A binder at this site has to grip a surface made mostly of loops, where exposed backbone needs hydrogen-bond partners and greasy side chains lie close to charged ones. The target is a PH domain-containing protein from Sordariomycetes, and the binder is a nanobody, numbered sequentially along its chain and not by an antibody scheme. All structures and outcomes here are computed predictions, not experimental measurements.

Target sequence: MMKPLYNAFIRTHHITSRKKVQRLRHAAQVLQVDFVMLRFGGAPGLMYVESQSEEAVAEWVAAVHSLRYKDYRCLRKPSPVQAAEFGAQADANIAVERLGDGFHEIYSVAEFGKQIDLRGLRDWWQKAMGYKSE

Starting nanobody: QVQLVESGGRLVQTGGSLRLSCAASGDVSRIYEMGWFRQAPGKEREFVAAINGAGTSKYYADSVAGRFTISRDNAKNTVALQMNSLKPEDTAIYYCAARSSSASSARLVYWGQGTQVTVSS

Folding the sequences together gives this model.
């Protein structure tokens, strides 16, 4: 039986605490979250989470909120993924593979956005970031 | 492992209609997206339509939008492609695809063997 993926998207001022990242990695393991990526470093802090378990996504987002990151905003609350990966076009000039399941640190907004594009979520992301009107 | 079996491909006249079906079996619990691709002789395989697990979320290539409809039957683990207003340019082998999450950290795409659709002038 085909079931949805659920995702969420969070922005903070920055992500620079190794202690907080380790707690989020541990939370993802305990909750059995399928995929997390975060952009480590100065502004902006970005986090994306995805799982077939809606509860796992919601609980992981709650864990992020509890860590009191500066300027925390959940730009896209836990919800079913409304995009298709089939038909998504990859930039032919960039040899970037879709990251597999797991917990990933990314160090640039461009690389983070590329992973979003590969999931067919470019429009969703641009709206969430405020680059495009709702 | 997931197995996909397409059916319904045949010869039809221009302007006609045809319904393709794809049955998924095996470990179907981790499938989160299914779709249709097609490949004409001498051309690369191209996206046609997709449906995801978020209910009625449906996506189409520009070349088929308004003419083709993807749908699913959850009780039978099948997806269908209703093709209306068929043109000779729609002649191709049509492939069902399924995208699955994996506990081994890999996302897998499964392909059917294909079904031939031929649209005569």
């Amino acid at each position: 039986m085909m079931k949805p993926l659920y995702n969420a998207f969070i922005r903070t001022h920055h992500i620079t605490s190794r202690k907080k990242v380790q707690r989020l990695r541990h939370a993802a393991q305990v909750l059995q979250v399928d995929f997390v990526m975060l952009r480590f470093g100065g502004a902006p802090g970005l986090m994306y989470v995805e799982s077939q378990s809606e509860e796992a996504v919601a609980e992981w987002v709650a864990a992020v909120h509890s860590l009191r990151y500066k300027d925390y905003r959940c730009l896209r609350k836990p919800s079913p993924v409304q995009a298709a990966e089939f038909g998504a076009q990859a930039d032919a000039n960039i040899a970037v593979e879709r990251l597999g399941d797991g917990f990933h640190e990314i160090y640039s907004v461009a690389e983070f956005g590329k992973q979003i594009d590969l999931r067919g979520l470019r429009d969703w992301w641009q709206k969430a970031m405020g680059y495009k009107s709702e | 492992q997931v197995q996909l079996v397409e059916s319904g491909g045949r010869l039809v006249q221009t302007g006609g209609s045809l319904r393709l079906s794809c049955a998924a079996s095996g470990d179907v619990s981790r499938i989160y997206e299914m779709g249709w691709f097609r490949q004409a002789p001498g051309k690369e395989r191209e996206f046609v339509a997709a449906i995801n697990g978020a209910g009625t979320s449906k996506y189409y290539a520009d070349s088929v939008a308004g003419r083709f409809t993807i749908s699913r039957d959850n009780a039978k683990n099948t997806v269908a492609l209703q093709m209306n207003s068929l043109k000779p340019e729609d002649t191709a082998i049509y492939y069902c695809a399924a995208r699955s999450s994996s506990a081994s950290s890999a996302r897998l795409v499964y392909w059917g063997q294909g079904t031939q659709v031929t649209v005569s002038s």

At the outset, the binder's CDR1 lies against the target's N-terminus, CDR2 meets target Gln82 to Ala84, and CDR3 reaches a charged patch around target Arg98. Several binder side chains surround target Phe86. Each round edits the best design so far and is compared with it.

Round 1 makes Gly53→Ala in CDR2, and predicted affinity falls sharply. The glycine only grazes target Met2, Lys3 and Pro4, yet adding one methyl group leaves no reliable pose. The spot may be cramped, or the loop may need a backbone shape that favors glycine.

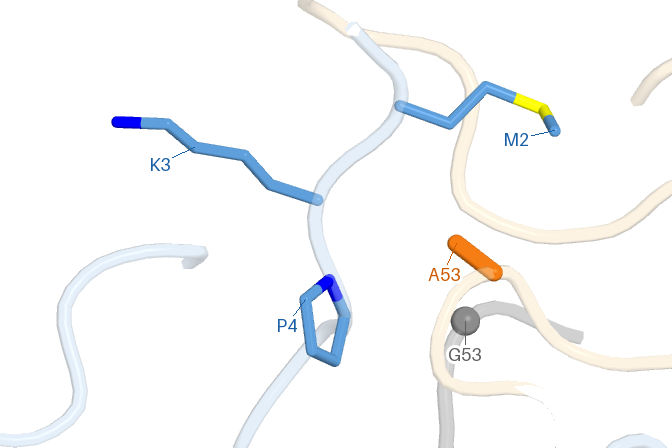
Gly53→Ala beside target Met2, Lys3 and Pro4, with the old side chain gray, the new one orange and target residues blue. Dashes in these pictures mark polar contacts in a single prediction; the description keeps to bonds found in a majority of the models.

In round 2, Met34→Val in CDR1 ranks better and is kept. Both side chains pack against target Met2, but the pose shifts. Binder Arg30 gains a salt bridge to target Asp101, Ser29 gains a backbone hydrogen bond to target Gln52, and Tyr32 trades target Glu85 for Val81. The shorter side chain may let the loop settle differently.

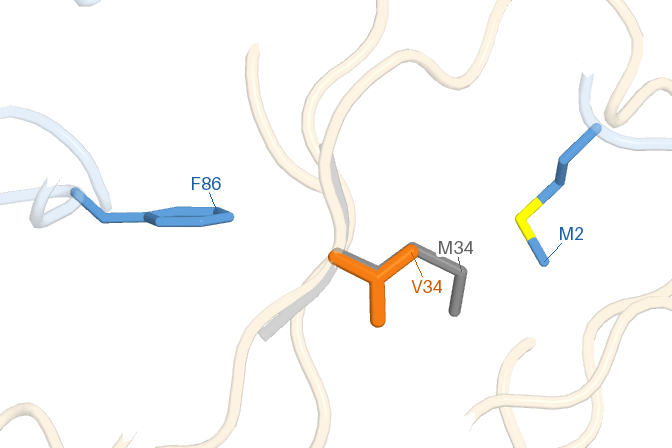
Met34→Val with target Met2 and Phe86, the old binder laid onto the new pose.

Round 3 tries Val28→Thr in CDR1, which comes out ahead in the prediction and is carried forward. Valine packs against target Met1, whereas threonine here only brushes it, and binder Cys22 picks up contact with that methionine. A similarly sized but more polar residue may suit this position, though the contacts do not settle why.

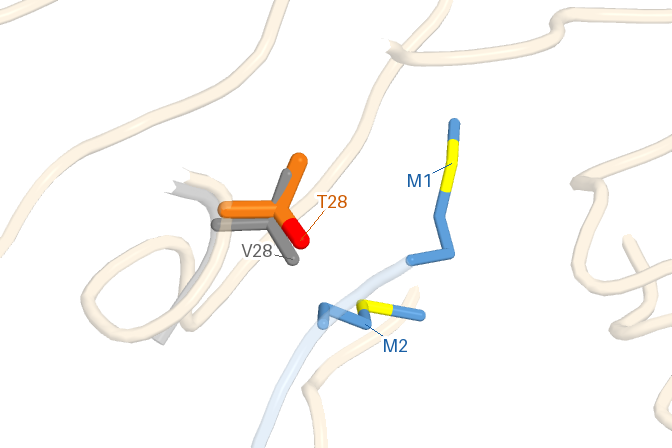
Val28→Thr near target Met1 and Met2.

With Glu33→Ser/Thr56→Asp in round 4, predicted affinity rises, and both edits stay. In CDR1, serine gives up the glutamate's hydrogen bond to the backbone of target Ala84 but still packs against target Phe86. In CDR2, position 56 hardly touches target Pro80 before or after. Removing a charge beside an aromatic ring could help, but neither edit can be credited alone.

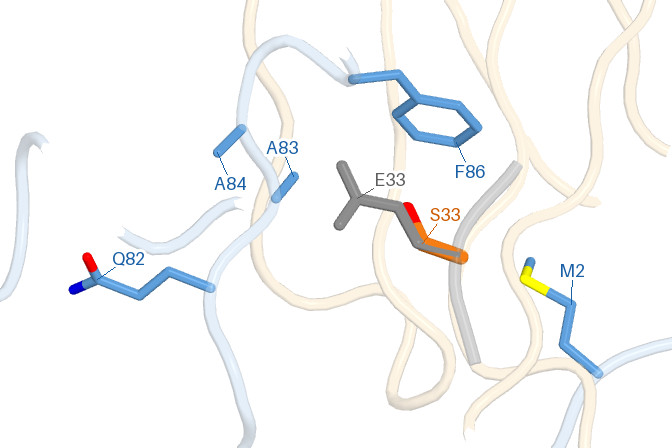
Glu33→Ser with target Met2, Gln82, Ala83, Ala84 and Phe86.

Ala54→Val, in round 5, ranks about the same and is not adopted. Either CDR2 side chain rests on target Pro4 and Pro80, so the extra carbons find no new partner, while binder Ile31 loses its packing on target Met2.

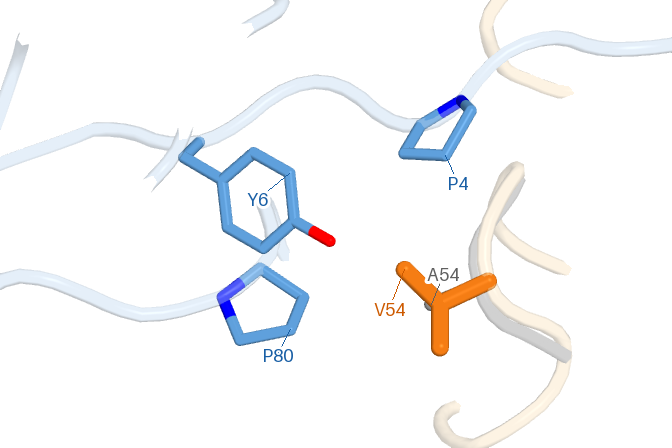
Ala54→Val among target Pro4, Tyr6 and Pro80.

Round 6 tests Gly53→Phe, and the design ranks far worse. The ring packs against target Met2 and Lys3, which glycine scarcely reaches, but binder Ala24, Tyr32 and Ser33 lose contacts with target Met1, Arg119 and Phe86, respectively. Together with the alanine result, this suggests that a side chain here disturbs the wider fit.

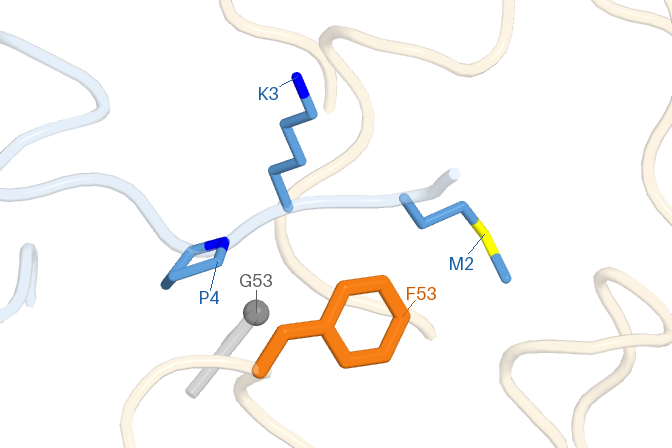
Gly53→Phe beside target Met2, Lys3 and Pro4.

Round 7 brings Thr28→Trp, which comes out far behind in the prediction. In the best design so far, threonine packs against target Met1; with tryptophan, no dependable pose emerges. The indole is probably too large for a place that accommodates valine or threonine.

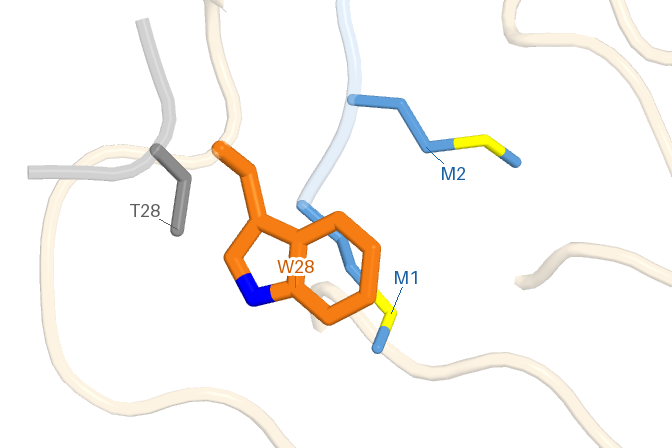
Thr28→Trp near target Met1 and Met2, the variant laid onto the earlier design's pose.

In round 8, Asn52→Asp/Ser100→Asp lowers predicted affinity steeply. Asn52 in CDR2 hydrogen-bonds to the backbone of target Val81 and packs on target Gln82 and Ala83, while Ser100 in CDR3 makes a backbone hydrogen bond to target Arg98. Both aspartates keep only glancing contact. Aspartate lacks asparagine's amide hydrogen-bond donor, which may matter, but the two edits' effects cannot be separated.

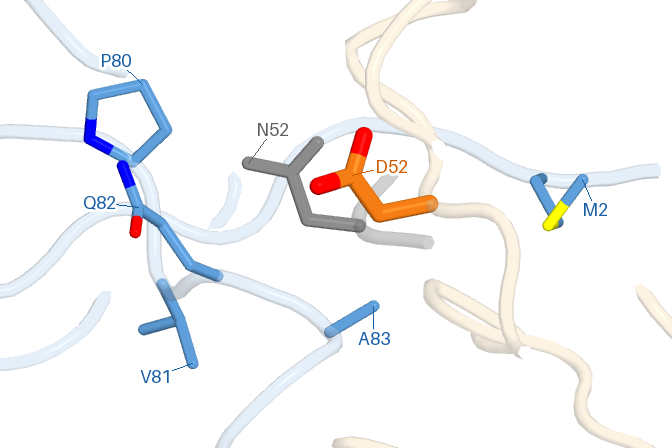
Asn52→Asp with target Met2 and Pro80 through Ala83.

Asp56→Ile ranks much worse in round 9. Aspartate merely skims target Pro80, and isoleucine makes no lasting contact. Nearby, binder Ala54 loses target Pro80 and Ser57 loses its hydrogen bond to the target Ala83 backbone. Aspartate may therefore act indirectly, by supporting the CDR2 turn.

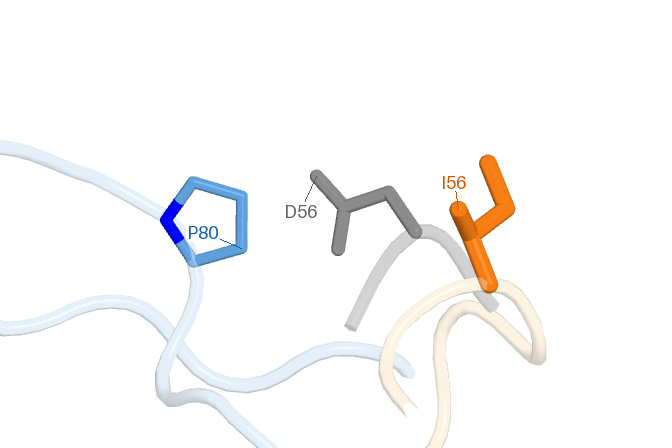
Asp56→Ile near target Pro80.

Round 10 makes Ile31→Thr in CDR1, and predicted affinity drops a long way. Isoleucine packs against target Met2 while its backbone hydrogen-bonds to that of target Lys3; the threonine variant has no trustworthy pose. A smaller, more polar side chain plausibly weakens the packing that holds the two backbones together.

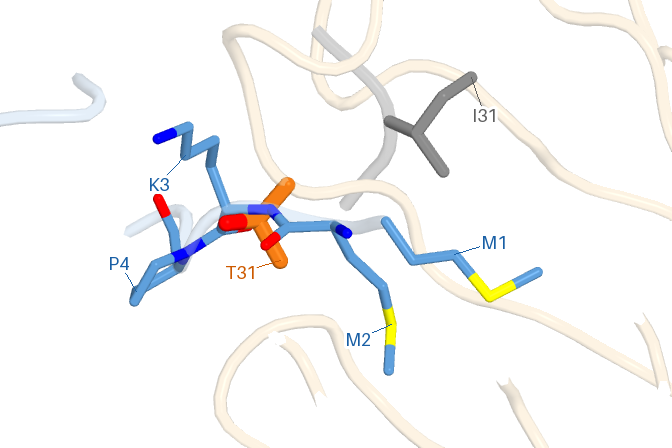
Ile31→Thr with target Met1 through Pro4, the variant laid onto the earlier design's pose.

For Asn52→Ser in round 11, the ranking is far worse. Serine keeps the hydrogen bond to target Val81 and the packing on target Gln82 and Ala83, so local contacts do not explain the result. Elsewhere some contacts form, but binder Ile31, Tyr32 and Ala97 lose their links to target Met2, Arg119 and Phe86, respectively.

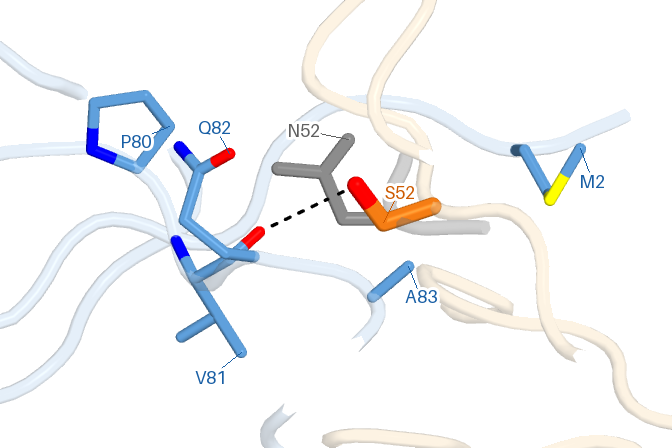
Asn52→Ser with target Met2 and Pro80 through Ala83.

Round 12, Ser102→Gly in CDR3, leaves predicted affinity roughly level, and serine stays. Both residues sit at the fringe of target Arg98, with glycine also grazing target Asp101, so the hydroxyl appears to contribute little.

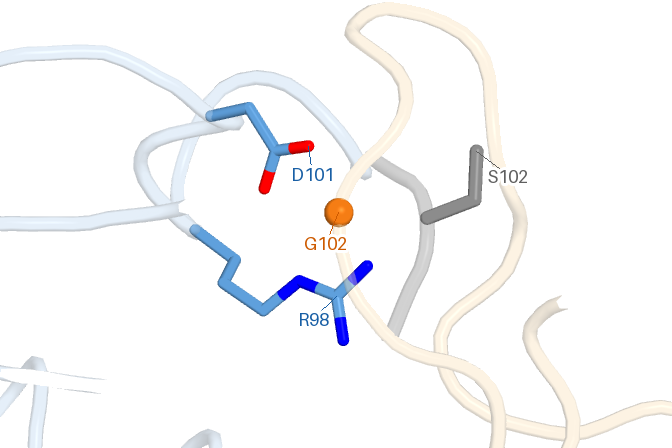
Ser102→Gly near target Arg98 and Asp101.

In round 13, Leu108→Phe lands far behind in the prediction. This CDR3 leucine packs against target Ile94, Ala95 and Arg98, and phenylalanine yields no convincing pose. Both are hydrophobic, so the likely problem is the ring's size and flat shape.

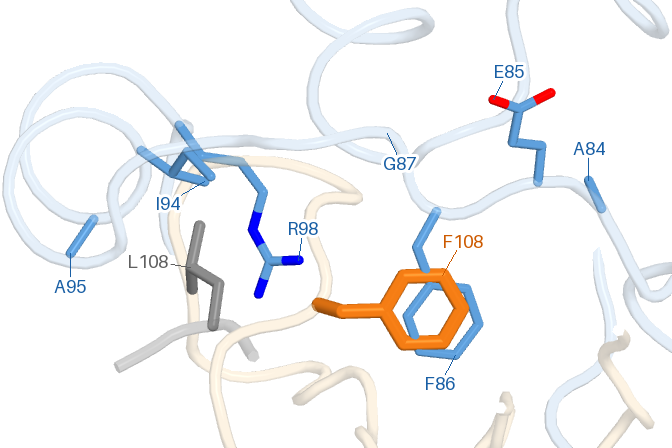
Leu108→Phe with target Ala84 through Gly87, Ile94, Ala95 and Arg98, the variant laid onto the earlier design's pose.

Round 14 pairs Ala50→Gln/Ala103→Ile, and the variant ranks much worse. Ala50 in CDR2 lightly touches target Ala83, Ala84 and Phe86, and Ala103 in CDR3 packs on target Gly100. With both enlarged, the pose becomes uncertain. Crowding at either spot could be responsible.

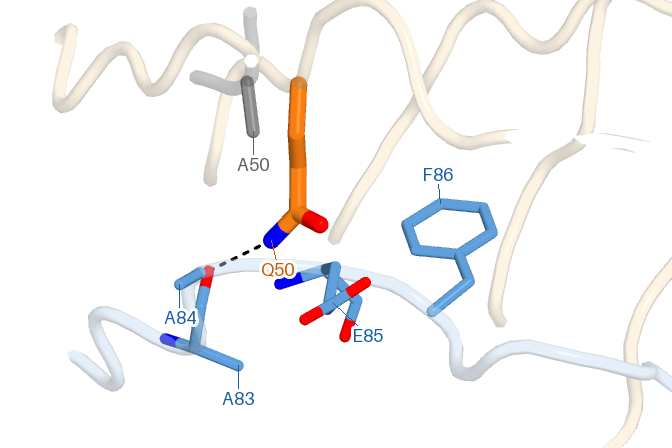
Ala50→Gln beside target Ala83 through Phe86.

With Ser57→Ala in round 15, predicted affinity falls markedly. This CDR2 serine packs on target Gln82 and Ala83 and hydrogen-bonds to the latter's backbone, whereas alanine holds no stable contact. Only the hydroxyl is removed, which suggests it helps fasten CDR2 to this loop.

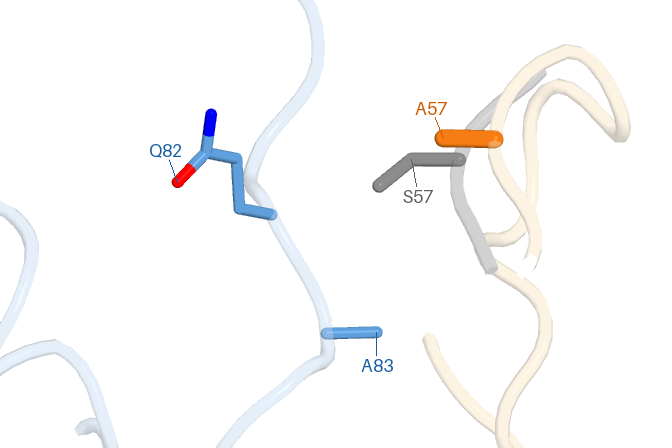
Ser57→Ala beside target Gln82 and Ala83.

Round 16 combines Val34→Phe/Leu108→Asp, which comes out far behind in the prediction. Valine packs on target Met1 and Met2, but phenylalanine keeps only Met2, and binder Ala24, Asn77 and Val79 also lose contacts with target Met1. Aspartate forms a salt bridge with target Arg98 but gives up leucine's packing on target Ile94 and Ala95. Either loss of packing could outweigh the new charge pair.

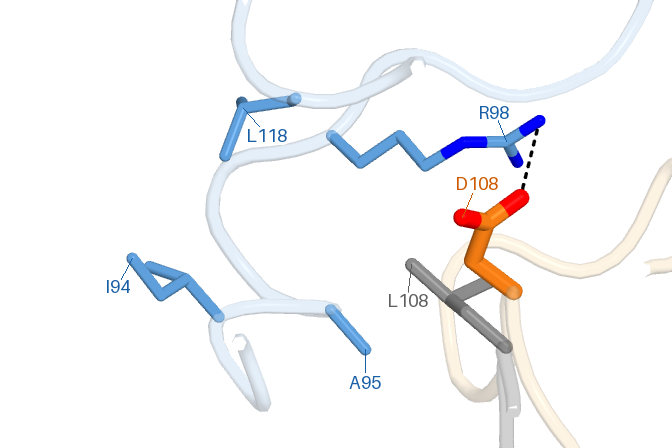
Leu108→Asp with target Ile94, Ala95, Arg98 and Leu118.

Asp56→Thr/Ser101→Asn, in round 17, ranks far worse. Beforehand, Asp56 just reaches target Pro80, and Ser101 in CDR3 brushes target Leu5, Glu50, Arg98 and Asp101; afterwards there is no reliable pose. Such faint contacts explain little, and since earlier designs hold a pose with Thr56, its return cannot simply be blamed.

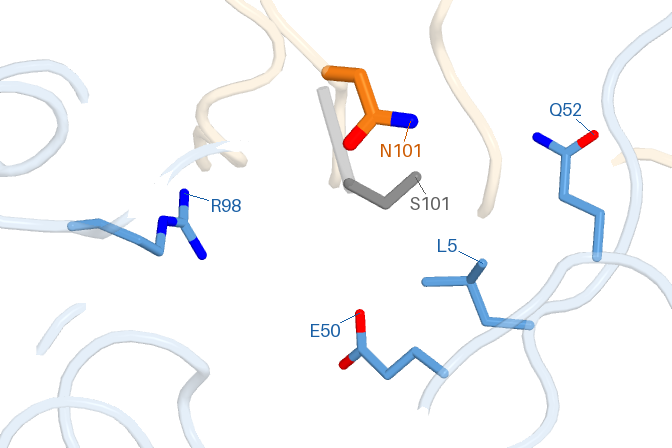
Ser101→Asn near target Leu5, Glu50, Gln52 and Arg98.

Round 18 tries Asn52→Met, and predicted affinity falls heavily. Methionine packs on target Ala83 but loses asparagine's hydrogen bond to target Val81 and its contact with target Gln82. Since serine keeps that bond and also ranks far worse, the position seems to need asparagine's particular size and polarity together.

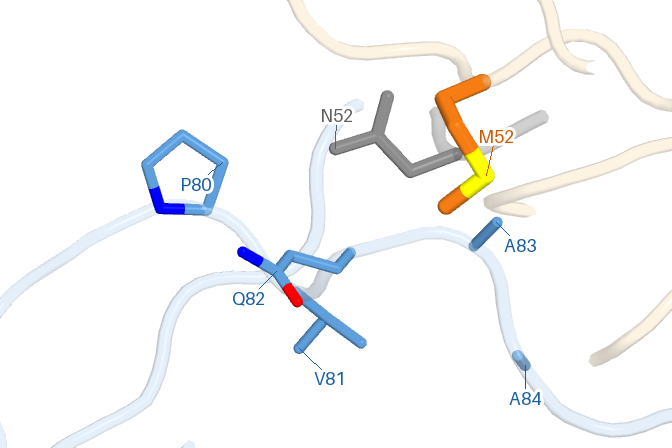
Asn52→Met beside target Pro80 through Ala84.

The best design overall comes from round 4 and carries Val28→Thr/Glu33→Ser/Met34→Val/Thr56→Asp. It ranks far better than the start, and its interface is predicted with confidence.

Final nanobody: QVQLVESGGRLVQTGGSLRLSCAASGDTSRIYSVGWFRQAPGKEREFVAAINGAGDSKYYADSVAGRFTISRDNAKNTVALQMNSLKPEDTAIYYCAARSSSASSARLVYWGQGTQVTVSS

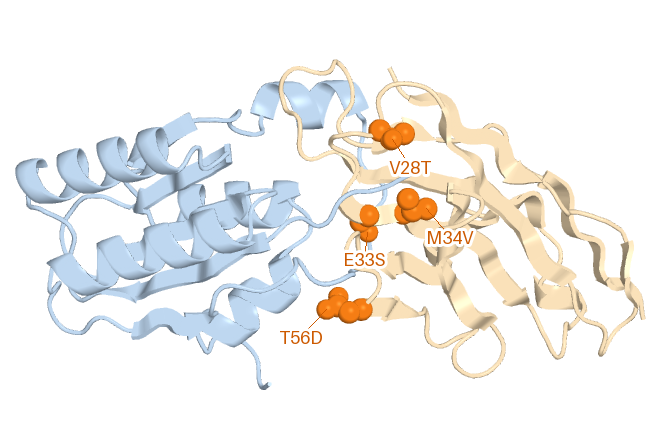
The final complex, with the target pale blue, the binder pale orange and side chains that differ from the start as orange spheres.

The predictions favor a binder that encloses the target's Met1 and Met2 with modest side chains: Thr28, hydrophobic Ile31 and Val34, and neighboring framework residues. Target Phe86 is surrounded by binder Ser33, Phe37, Ala97, Arg99 and Val109, though most of these go untested. Along target Val81 to Ala83, the preference is for compact, neutral hydrogen-bonding side chains, Asn52 and Ser57, in a loop that keeps Gly53 and Asp56. Target Ile94 and Ala95 appear to suit aliphatic Leu108, while binder Arg30 pairs with target Asp101.

The predictions disfavor side chains at binder position 53, aromatic bulk at 28 or 108, threonine at 31, isoleucine at 56, and replacing Asn52 or Ser57. Positions 54 and 102 tolerate the small changes tried. Across this site, modelled binding seems to depend more on preserving the fit of the loops than on adding any one contact.